The target was an RES domain-containing protein from an Acidobacteriota bacterium, possibly a single domain of it: MALPPDLPRSPLSTVVFRVVREGLDPLAKTASLKAGGRFNPPNEFGALYTSLEATSAAKEVARGLRQRGVDPDQFPEGAWWVYELGVKLEAVLDLTDADVLQKSGIAEGSLTGSDVNATRQLAAEARERGYEALLVPSAAAPRSKNLVLFLDKMSARPNVLSSRTVTLSGRAT

The starting design was a minibinder of 67 residues: MKVSKETEKELIKQAKKYLKEYKKNPKKFSSYAKIKSGEAQAYYNAKTGVLIVALDDGEVLYSKKVD

Computed backbone of the complex, before any changes:
Amino acid sequence: MALPPDLPRSPLSTVVFRVVREGLDPLAKTASLKAGGRFNPPNEFGALYTSLEATSAAKEVARGLRQRGVDPDQFPEGAWWVYELGVKLEAVLDLTDADVLQKSGIAEGSLTGSDVNATRQLAAEARERGYEALLVPSAAAPRSKNLVLFLDKMSARPNVLSSRTVTLSGRAT
Amino acid sequence: MKVSKETEKELIKQAKKYLKEYKKNPKKFSSYAKIKSGEAQAYYNAKTGVLIVALDDGEVLYSKKVD
Repeated sequence: MALPPDLPRSPLSTVVFRVVREGLDPLAKTASLKAGGRFNPPNEFGALYTSLEATSAAKEVARGLRQRGVDPDQFPEGAWWVYELGVKLEAVLDLTDADVLQKSGIAEGSLTGSDVNATRQLAAEARERGYEALLVPSAAAPRSKNLVLFLDKMSARPNVLSSRTVTLSGRAT
Repeated sequence: MKVSKETEKELIKQAKKYLKEYKKNPKKFSSYAKIKSGEAQAYYNAKTGVLIVALDDGEVLYSKKVD
């Protein structure tokens, strides 16, 4: 899939959320580099997966665990932490924008579908063109969005603003 | 890059060793133990008897009921 050369480069300054296990660096890309993700191939480059809402970030982790046959509810309290990250981006490809999708020829369903080869190729091309991040729909939280960060392309690193423990159920107790 | 099968077995063995120590003195430990070597972590749910072992990169090596 080849992206058109004239797609918008949108600035974005916002707060995003990332859920990691206790004691891990919320800015580390090592897991995505090793295993790959929907928007990065394994062993080529890492990406930092974040969500625009804290509950969405927890749901993304829980979905990934369930897909691997791991029951998220077996983790004890304190095992998972949500980090609030401030980001300042100059060049975002907003794939939640209907006009951007139309110009790109990308079907919205392909961004949350099972075929990650297409989304990986899309992301690799966007990263090579100097986009700092992709704004994409969330498969785990359909009314929410994820921001996939290419840290090596960003002019400013994310700022850790706060952290707290979180459950992966997304339910209030 | 992935850990070898031999390293995976050793990390699971170490997690089971920490579980044995937890059972001897549960008030001394929280609901999990940190596995040295490879920066893996083990989590034990005393209500369900499930032991989870996960690498620092997020990969879960083991998730089984042991009690």

The site on the target combined R21 and W80, both in strands, with loop residues including E22, L24, V70, F75 and P76 and helical residues including A31, K34, L65, R68 and Q74. Charged and polar groups thus lay beside a hydrophobic patch. Nothing here was measured: all structures and effects on binding were a prediction model's plausible estimates.

At the start, the binder's second strand hydrogen-bonded to target R21 through Q41 and Y43, and the Y43 ring also lay against R21, F75, P76 and A79. Binder N45, T48, V50 and I52 gathered around target Q74. The best design so far served as the baseline for each comparison.

The first design combined Y43S and N45Y and was predicted to bind worse. The model could not place it reliably on the target. Serine removed the ring that had covered target F75 and P76, while tyrosine put a bulky group where a small amide had hydrogen-bonded to Q74. Either change could have been responsible.

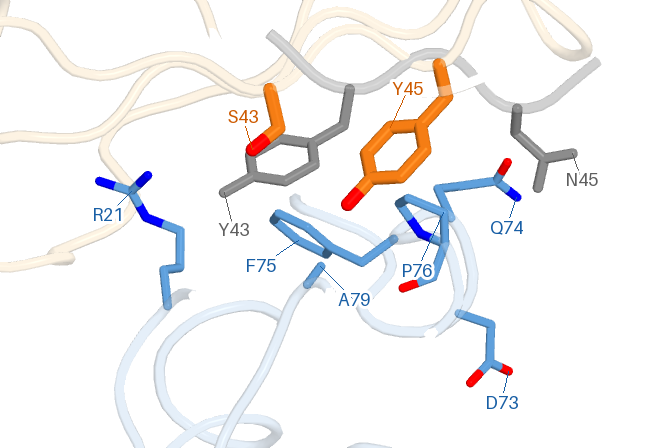
Y43S and N45Y overlaid on the earlier pose near target R21, Q74, F75 and P76, with old side chains gray, new ones orange and target residues blue. The close-ups each come from a single predicted structure, whose polar contacts are dashed; the discussion ignores those that don't recur across predictions.

With S31D, Q41L, Y43F and I52P, predicted binding was far worse. No dependable pose emerged. Leucine and phenylalanine lacked the polar groups with which Q41 and Y43 had hydrogen-bonded to target R21. Proline, having no backbone NH, may also have disturbed the third strand, where I52 had rested against target Q74 and F75.

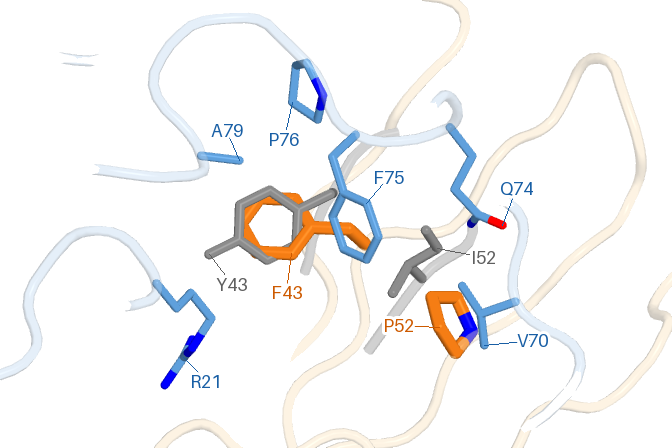
Y43F and I52P near target R21, V70, Q74 and F75.

Y32P left predicted binding about the same. In the first strand, tyrosine had hydrogen-bonded to target E22 and leaned on P76, whereas proline only grazed P76. Those tyrosine contacts were apparently dispensable, and the starting design remained the baseline.

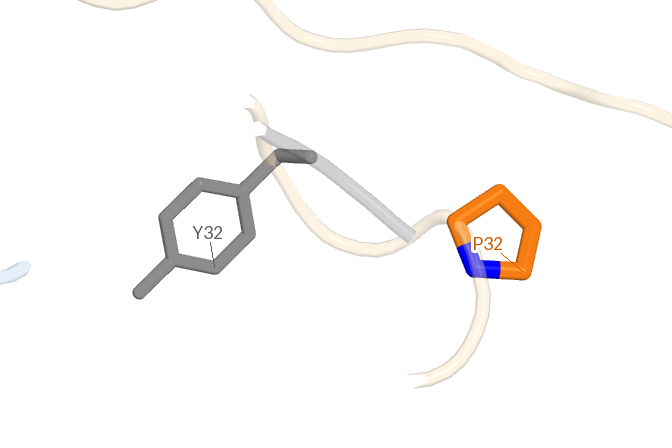
Y32P with the old binder overlaid on the new pose and no target residue close enough to draw.

A design carrying V50I and I52Y was predicted to bind far worse. Both third-strand residues had packed against target Q74, with I52 also reaching F75. The replacements were larger and may have crowded this surface, although without a trustworthy pose the cause remained uncertain.

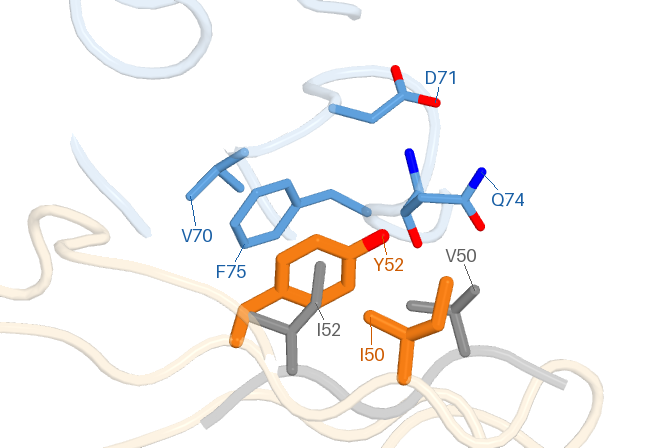
V50I and I52Y overlaid on the earlier pose near target V70, Q74 and F75.

Y32H together with D56N was predicted to bind better. Histidine merely brushed target E22, E77 and G78, and loop residue N56 lay against L24 as the aspartate had. Elsewhere, binder N45 gained a hydrogen bond to the backbone of Q74. The contacts of the mutated residues did not explain the gain, and neither could be credited alone. This design became the baseline.

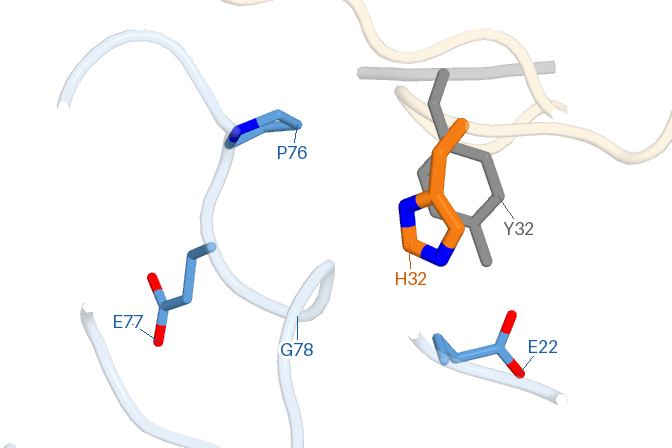
Y32H near target E22, P76, E77 and G78.

Introducing S31G and A54G made predicted binding worse. Binder loop residue 31 lost most of its contact with target P76, while position 54 remained barely in reach of R21. Binder Q41 also lost a hydrogen bond to the backbone of E22. The glycines may have loosened the backbone that supported these contacts.

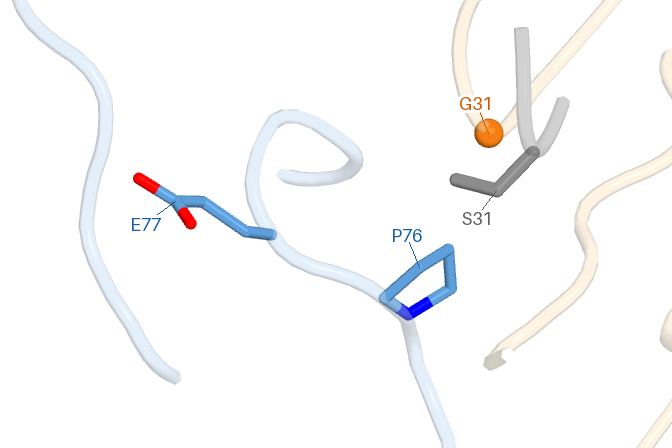
S31G near target P76 and E77.

The pair Q41N and A54Y was predicted to bind far worse. The complex could not be modelled with confidence. Asparagine, a methylene shorter than glutamine, may have fallen short of target R21 and the E22 backbone, and tyrosine may have been too large for the third-strand position beside R21.

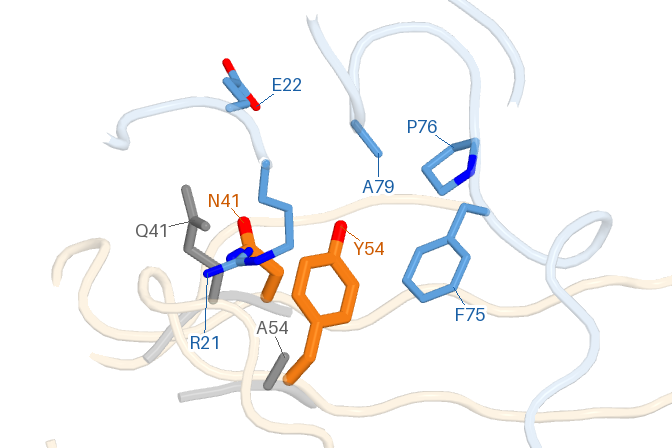
Q41N and A54Y near target R21, E22 and F75.

Predicted binding was also far worse with Q41E, I52E, L55Q and S63P. No reliable pose was found. Position 52 now carried a charge where isoleucine had met target F75, and proline entered the fourth strand, both plausible liabilities. L55 had hydrogen-bonded to R21 through its backbone, which glutamine could in principle also do. The effect of Q41E could not be separated from the rest.

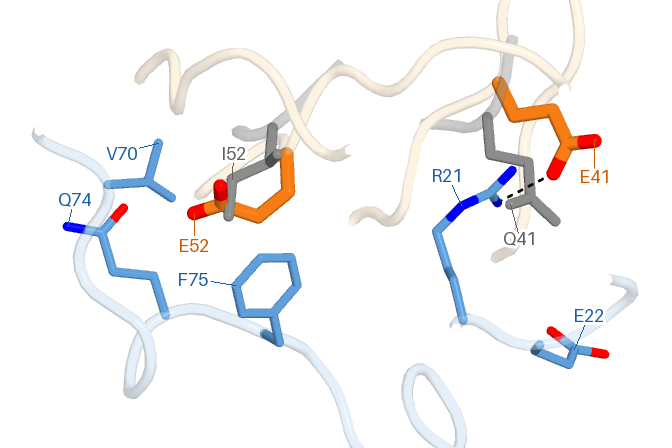
Q41E and I52E near target R21, E22, Q74 and F75.

S31Y was predicted to bind about as well as the baseline. Serine had touched target P76, but tyrosine found no lasting contact. The loop seemed to tolerate a large residue without making use of it, and the mutation was not kept.

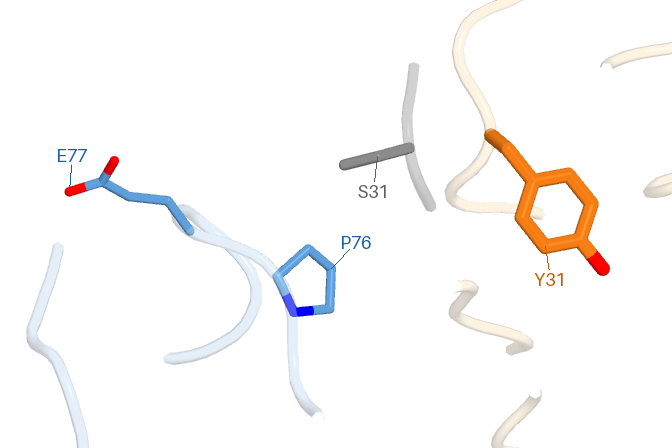
S31Y near target P76 and E77.

The combination of H32Q, N45L, V50L and G58A was predicted to bind far worse. The binder shifted, with Q32 against target P76, both leucines against Q74 and the A58 backbone hydrogen-bonded to R21. Binder K34 even gained a salt bridge to E22. However, leucine could not reproduce the N45 hydrogen bond to Q74, Q41 let go of the E22 backbone, and Y43 lost both its bond and its packing with R21. The new contacts apparently did not compensate for these losses.

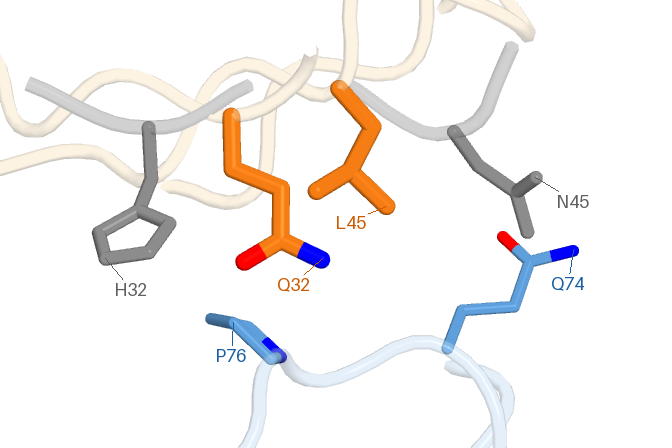
H32Q and N45L near target Q74 and P76, with the old binder overlaid on the new pose.

The single mutation Y44G was predicted to bind far better. This second-strand tyrosine had only skimmed target P76, and glycine made no steady contact, but the whole binder settled into a different position. Binder H32 now packed against P76, K34 formed a salt bridge with E22, and Y43 added a hydrogen bond to E22. In exchange, Y43 left A79, and Q41 and N45 gave up their bonds to the target backbone. Removing the ring probably helped indirectly, by allowing a better fit for other residues. Y44G was carried into the new baseline.

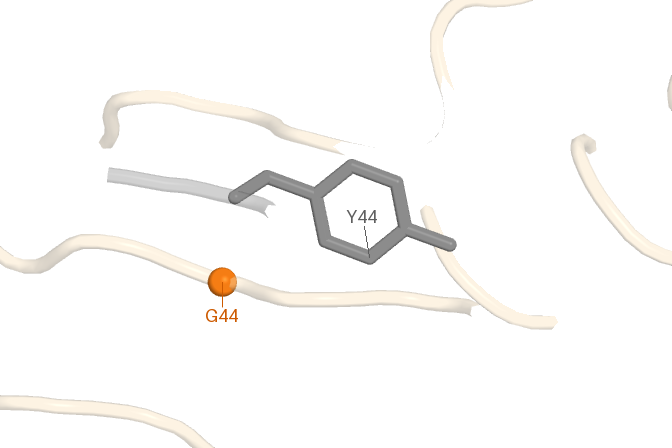
Y44G, with no target residue close enough to draw.

Binder mutation K34F gave far worse predicted binding. Phenylalanine could not replace the salt bridge from this first-strand lysine to target E22, and the model no longer settled on a pose. The charge pair probably helped to hold the binder in place.

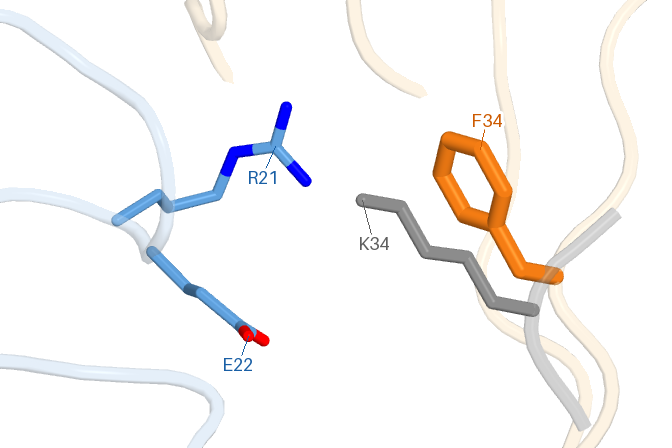
Binder K34F near target R21 and E22.

On its own, Q41E left predicted binding essentially unchanged. Glutamine had by now only faint contact with target R21 and E22, and glutamate formed a salt bridge with R21. The cost of desolvating the charge, or the nearness of acidic E22, may have offset the attraction. The baseline kept glutamine.

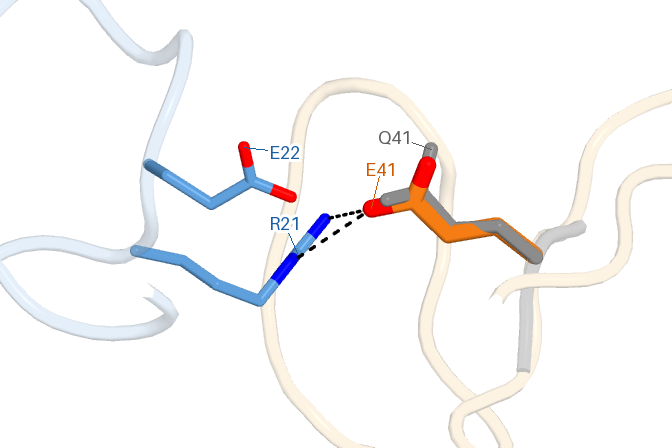
Q41E near target R21 and E22.

A design with T7I, S37V, Q41E and E59R was predicted to bind better. Positions 7, in the helix, and 37, in the first strand, had no steady target contact before or after, and E41 again paired with R21. In the loop, E59R exchanged a salt bridge with target R68 for packing against target A31 and K34, despite the like charge of that lysine. Since Q41E alone had been neutral, the gain probably involved the other mutations, perhaps through this packing or through stabilization of the binder's fold. All four entered the baseline.

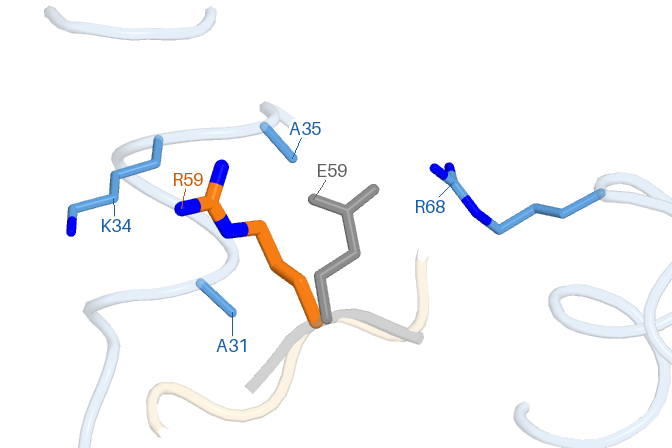
E59R near target A31, K34, A35 and R68.

Y43H was predicted to bind far worse. Histidine retained the hydrogen bond to target R21 and the contact with F75, but lost the bond to E22 and the packing against R21 and P76. Tyrosine appeared to suit this mixed surface because its broad ring covered nonpolar atoms while its hydroxyl reached polar ones.

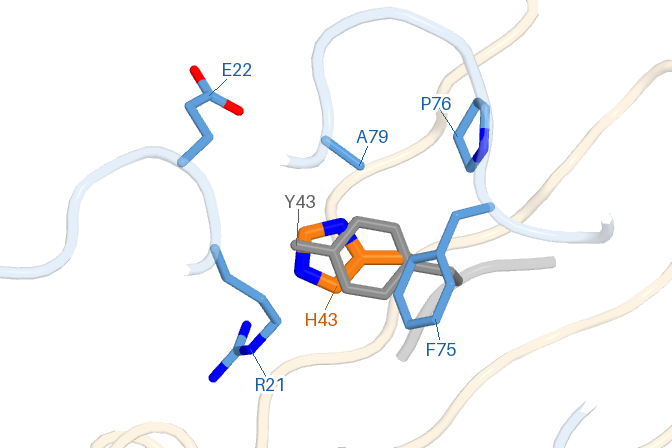
Y43H near target R21, E22, F75 and P76.

Binder K34F, tested on the newer baseline, was predicted to bind worse. This time a pose survived and showed the phenylalanine making no stable contact. The salt bridge to target E22 disappeared, as did the Y43 hydrogen bond to E22, while binder D57 gained contact with A31. The result again suggested that E22 favored a positive partner.

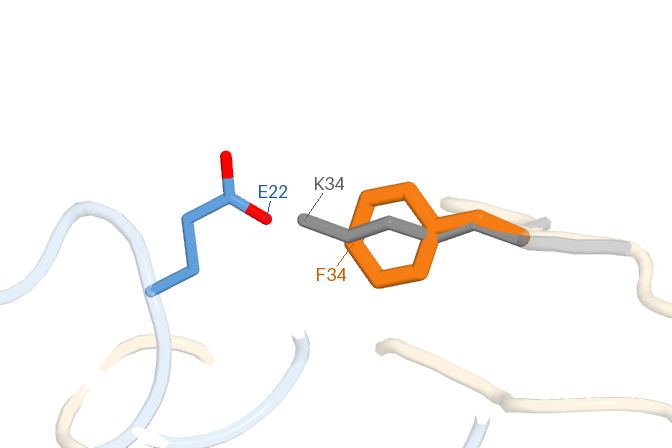
Binder K34F near target E22.

Binder mutations K34N, T48N, V50I and Y62A together made predicted binding far worse. The model offered no credible pose. Asparagine removed the charge facing target E22, and both T48 and V50 were altered where they had fitted against Q74. Y62 had scarcely reached V70, but may have supported the binder's sheet.

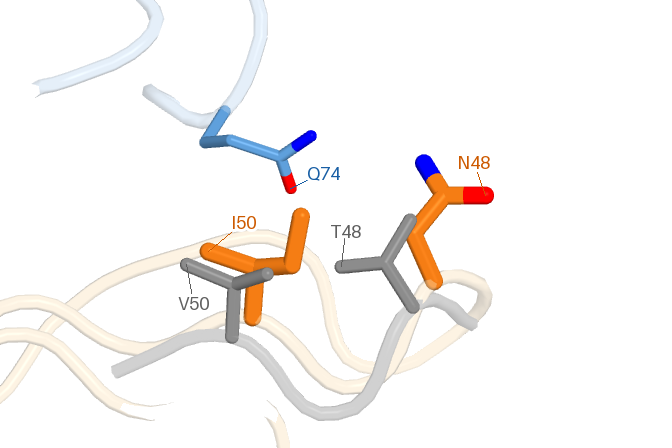
T48N and V50I overlaid on the earlier pose near target Q74.

Shortening side chains with T48S, I52V, L55V and R59G was predicted to make binding far worse. Serine kept the hydrogen bond to target Q74 but lost threonine's packing there. V52 still met V70, Q74 and F75, and V55 kept the backbone bond to R21. G59 gave up most of the contact with target A31 and K34. Although binder A54 gained packing on R21, G58 lost its backbone bond to that residue and V60 withdrew from F75. Thinner packing in several places was a likely cause.

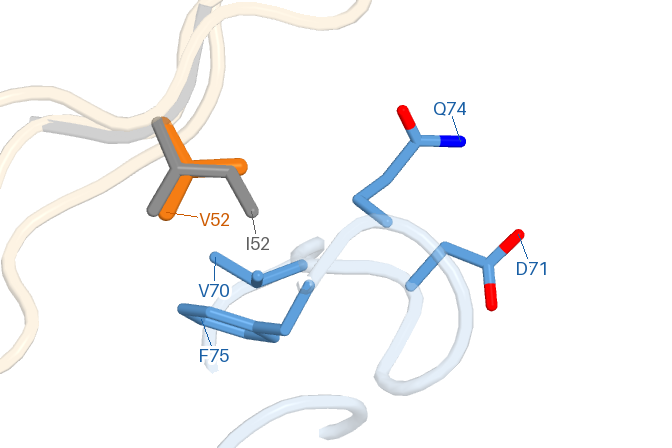
I52V near target V70, D71, Q74 and F75.

With I52K alone, predicted binding was far worse. Isoleucine had nestled against target V70, Q74 and F75, and the lysine design had no convincing pose. Burying a charge against this largely nonpolar patch was probably costly.

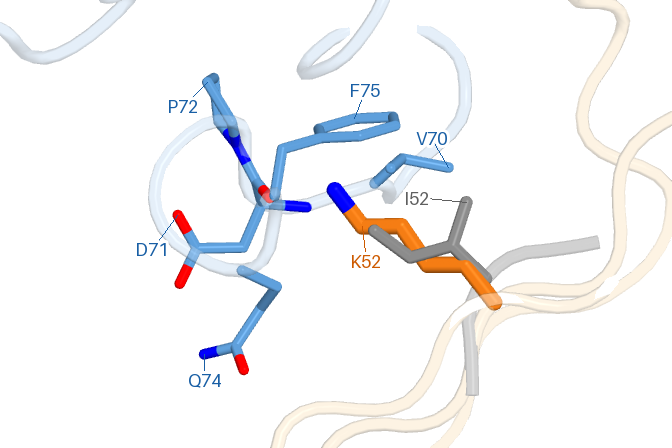
I52K overlaid on the earlier pose near target V70, D71, Q74 and F75.

The best design overall carried T7I, Y32H, S37V, Q41E, Y44G, D56N and E59R. It was predicted to bind far better than the starting design, with a confidently modelled interface: MKVSKEIEKELIKQAKKYLKEYKKNPKKFSSHAKIKVGEAEAYGNAKTGVLIVALNDGRVLYSKKVD

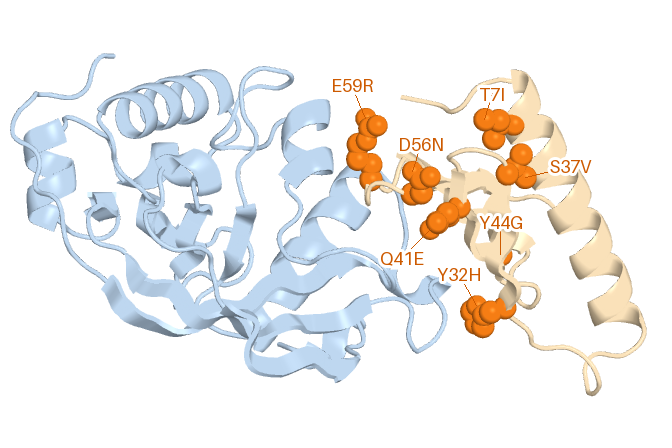
The final complex, with the target pale blue, the binder pale orange and side chains that differ from the start as orange spheres.

For this target, the predictions favored a binder that engaged R21 and E22 while covering the neighboring hydrophobic patch. The clearest preferences were for tyrosine at binder position 43, bridging both features, a positive residue at 34 facing E22, and isoleucine at 52 against V70 and F75. Glycine at 44 was much preferred to tyrosine. Position 41 accepted glutamine or glutamate, and positions 31 and 32 tolerated some variety.

The best model also surrounded target Q74 with small polar residues at 45 and 48 and valine at 50, although these were changed only in combinations. Binder V60 packed against L65, V70, F75 and W80, the backbones of L55 and G58 held R21, and D57 paired with target K34. The predictions argued against shrinking the ring at 43, removing the charge at 34 or placing a charge at 52, and, less directly, against enlarging the residues around Q74 or trimming several packing side chains at once.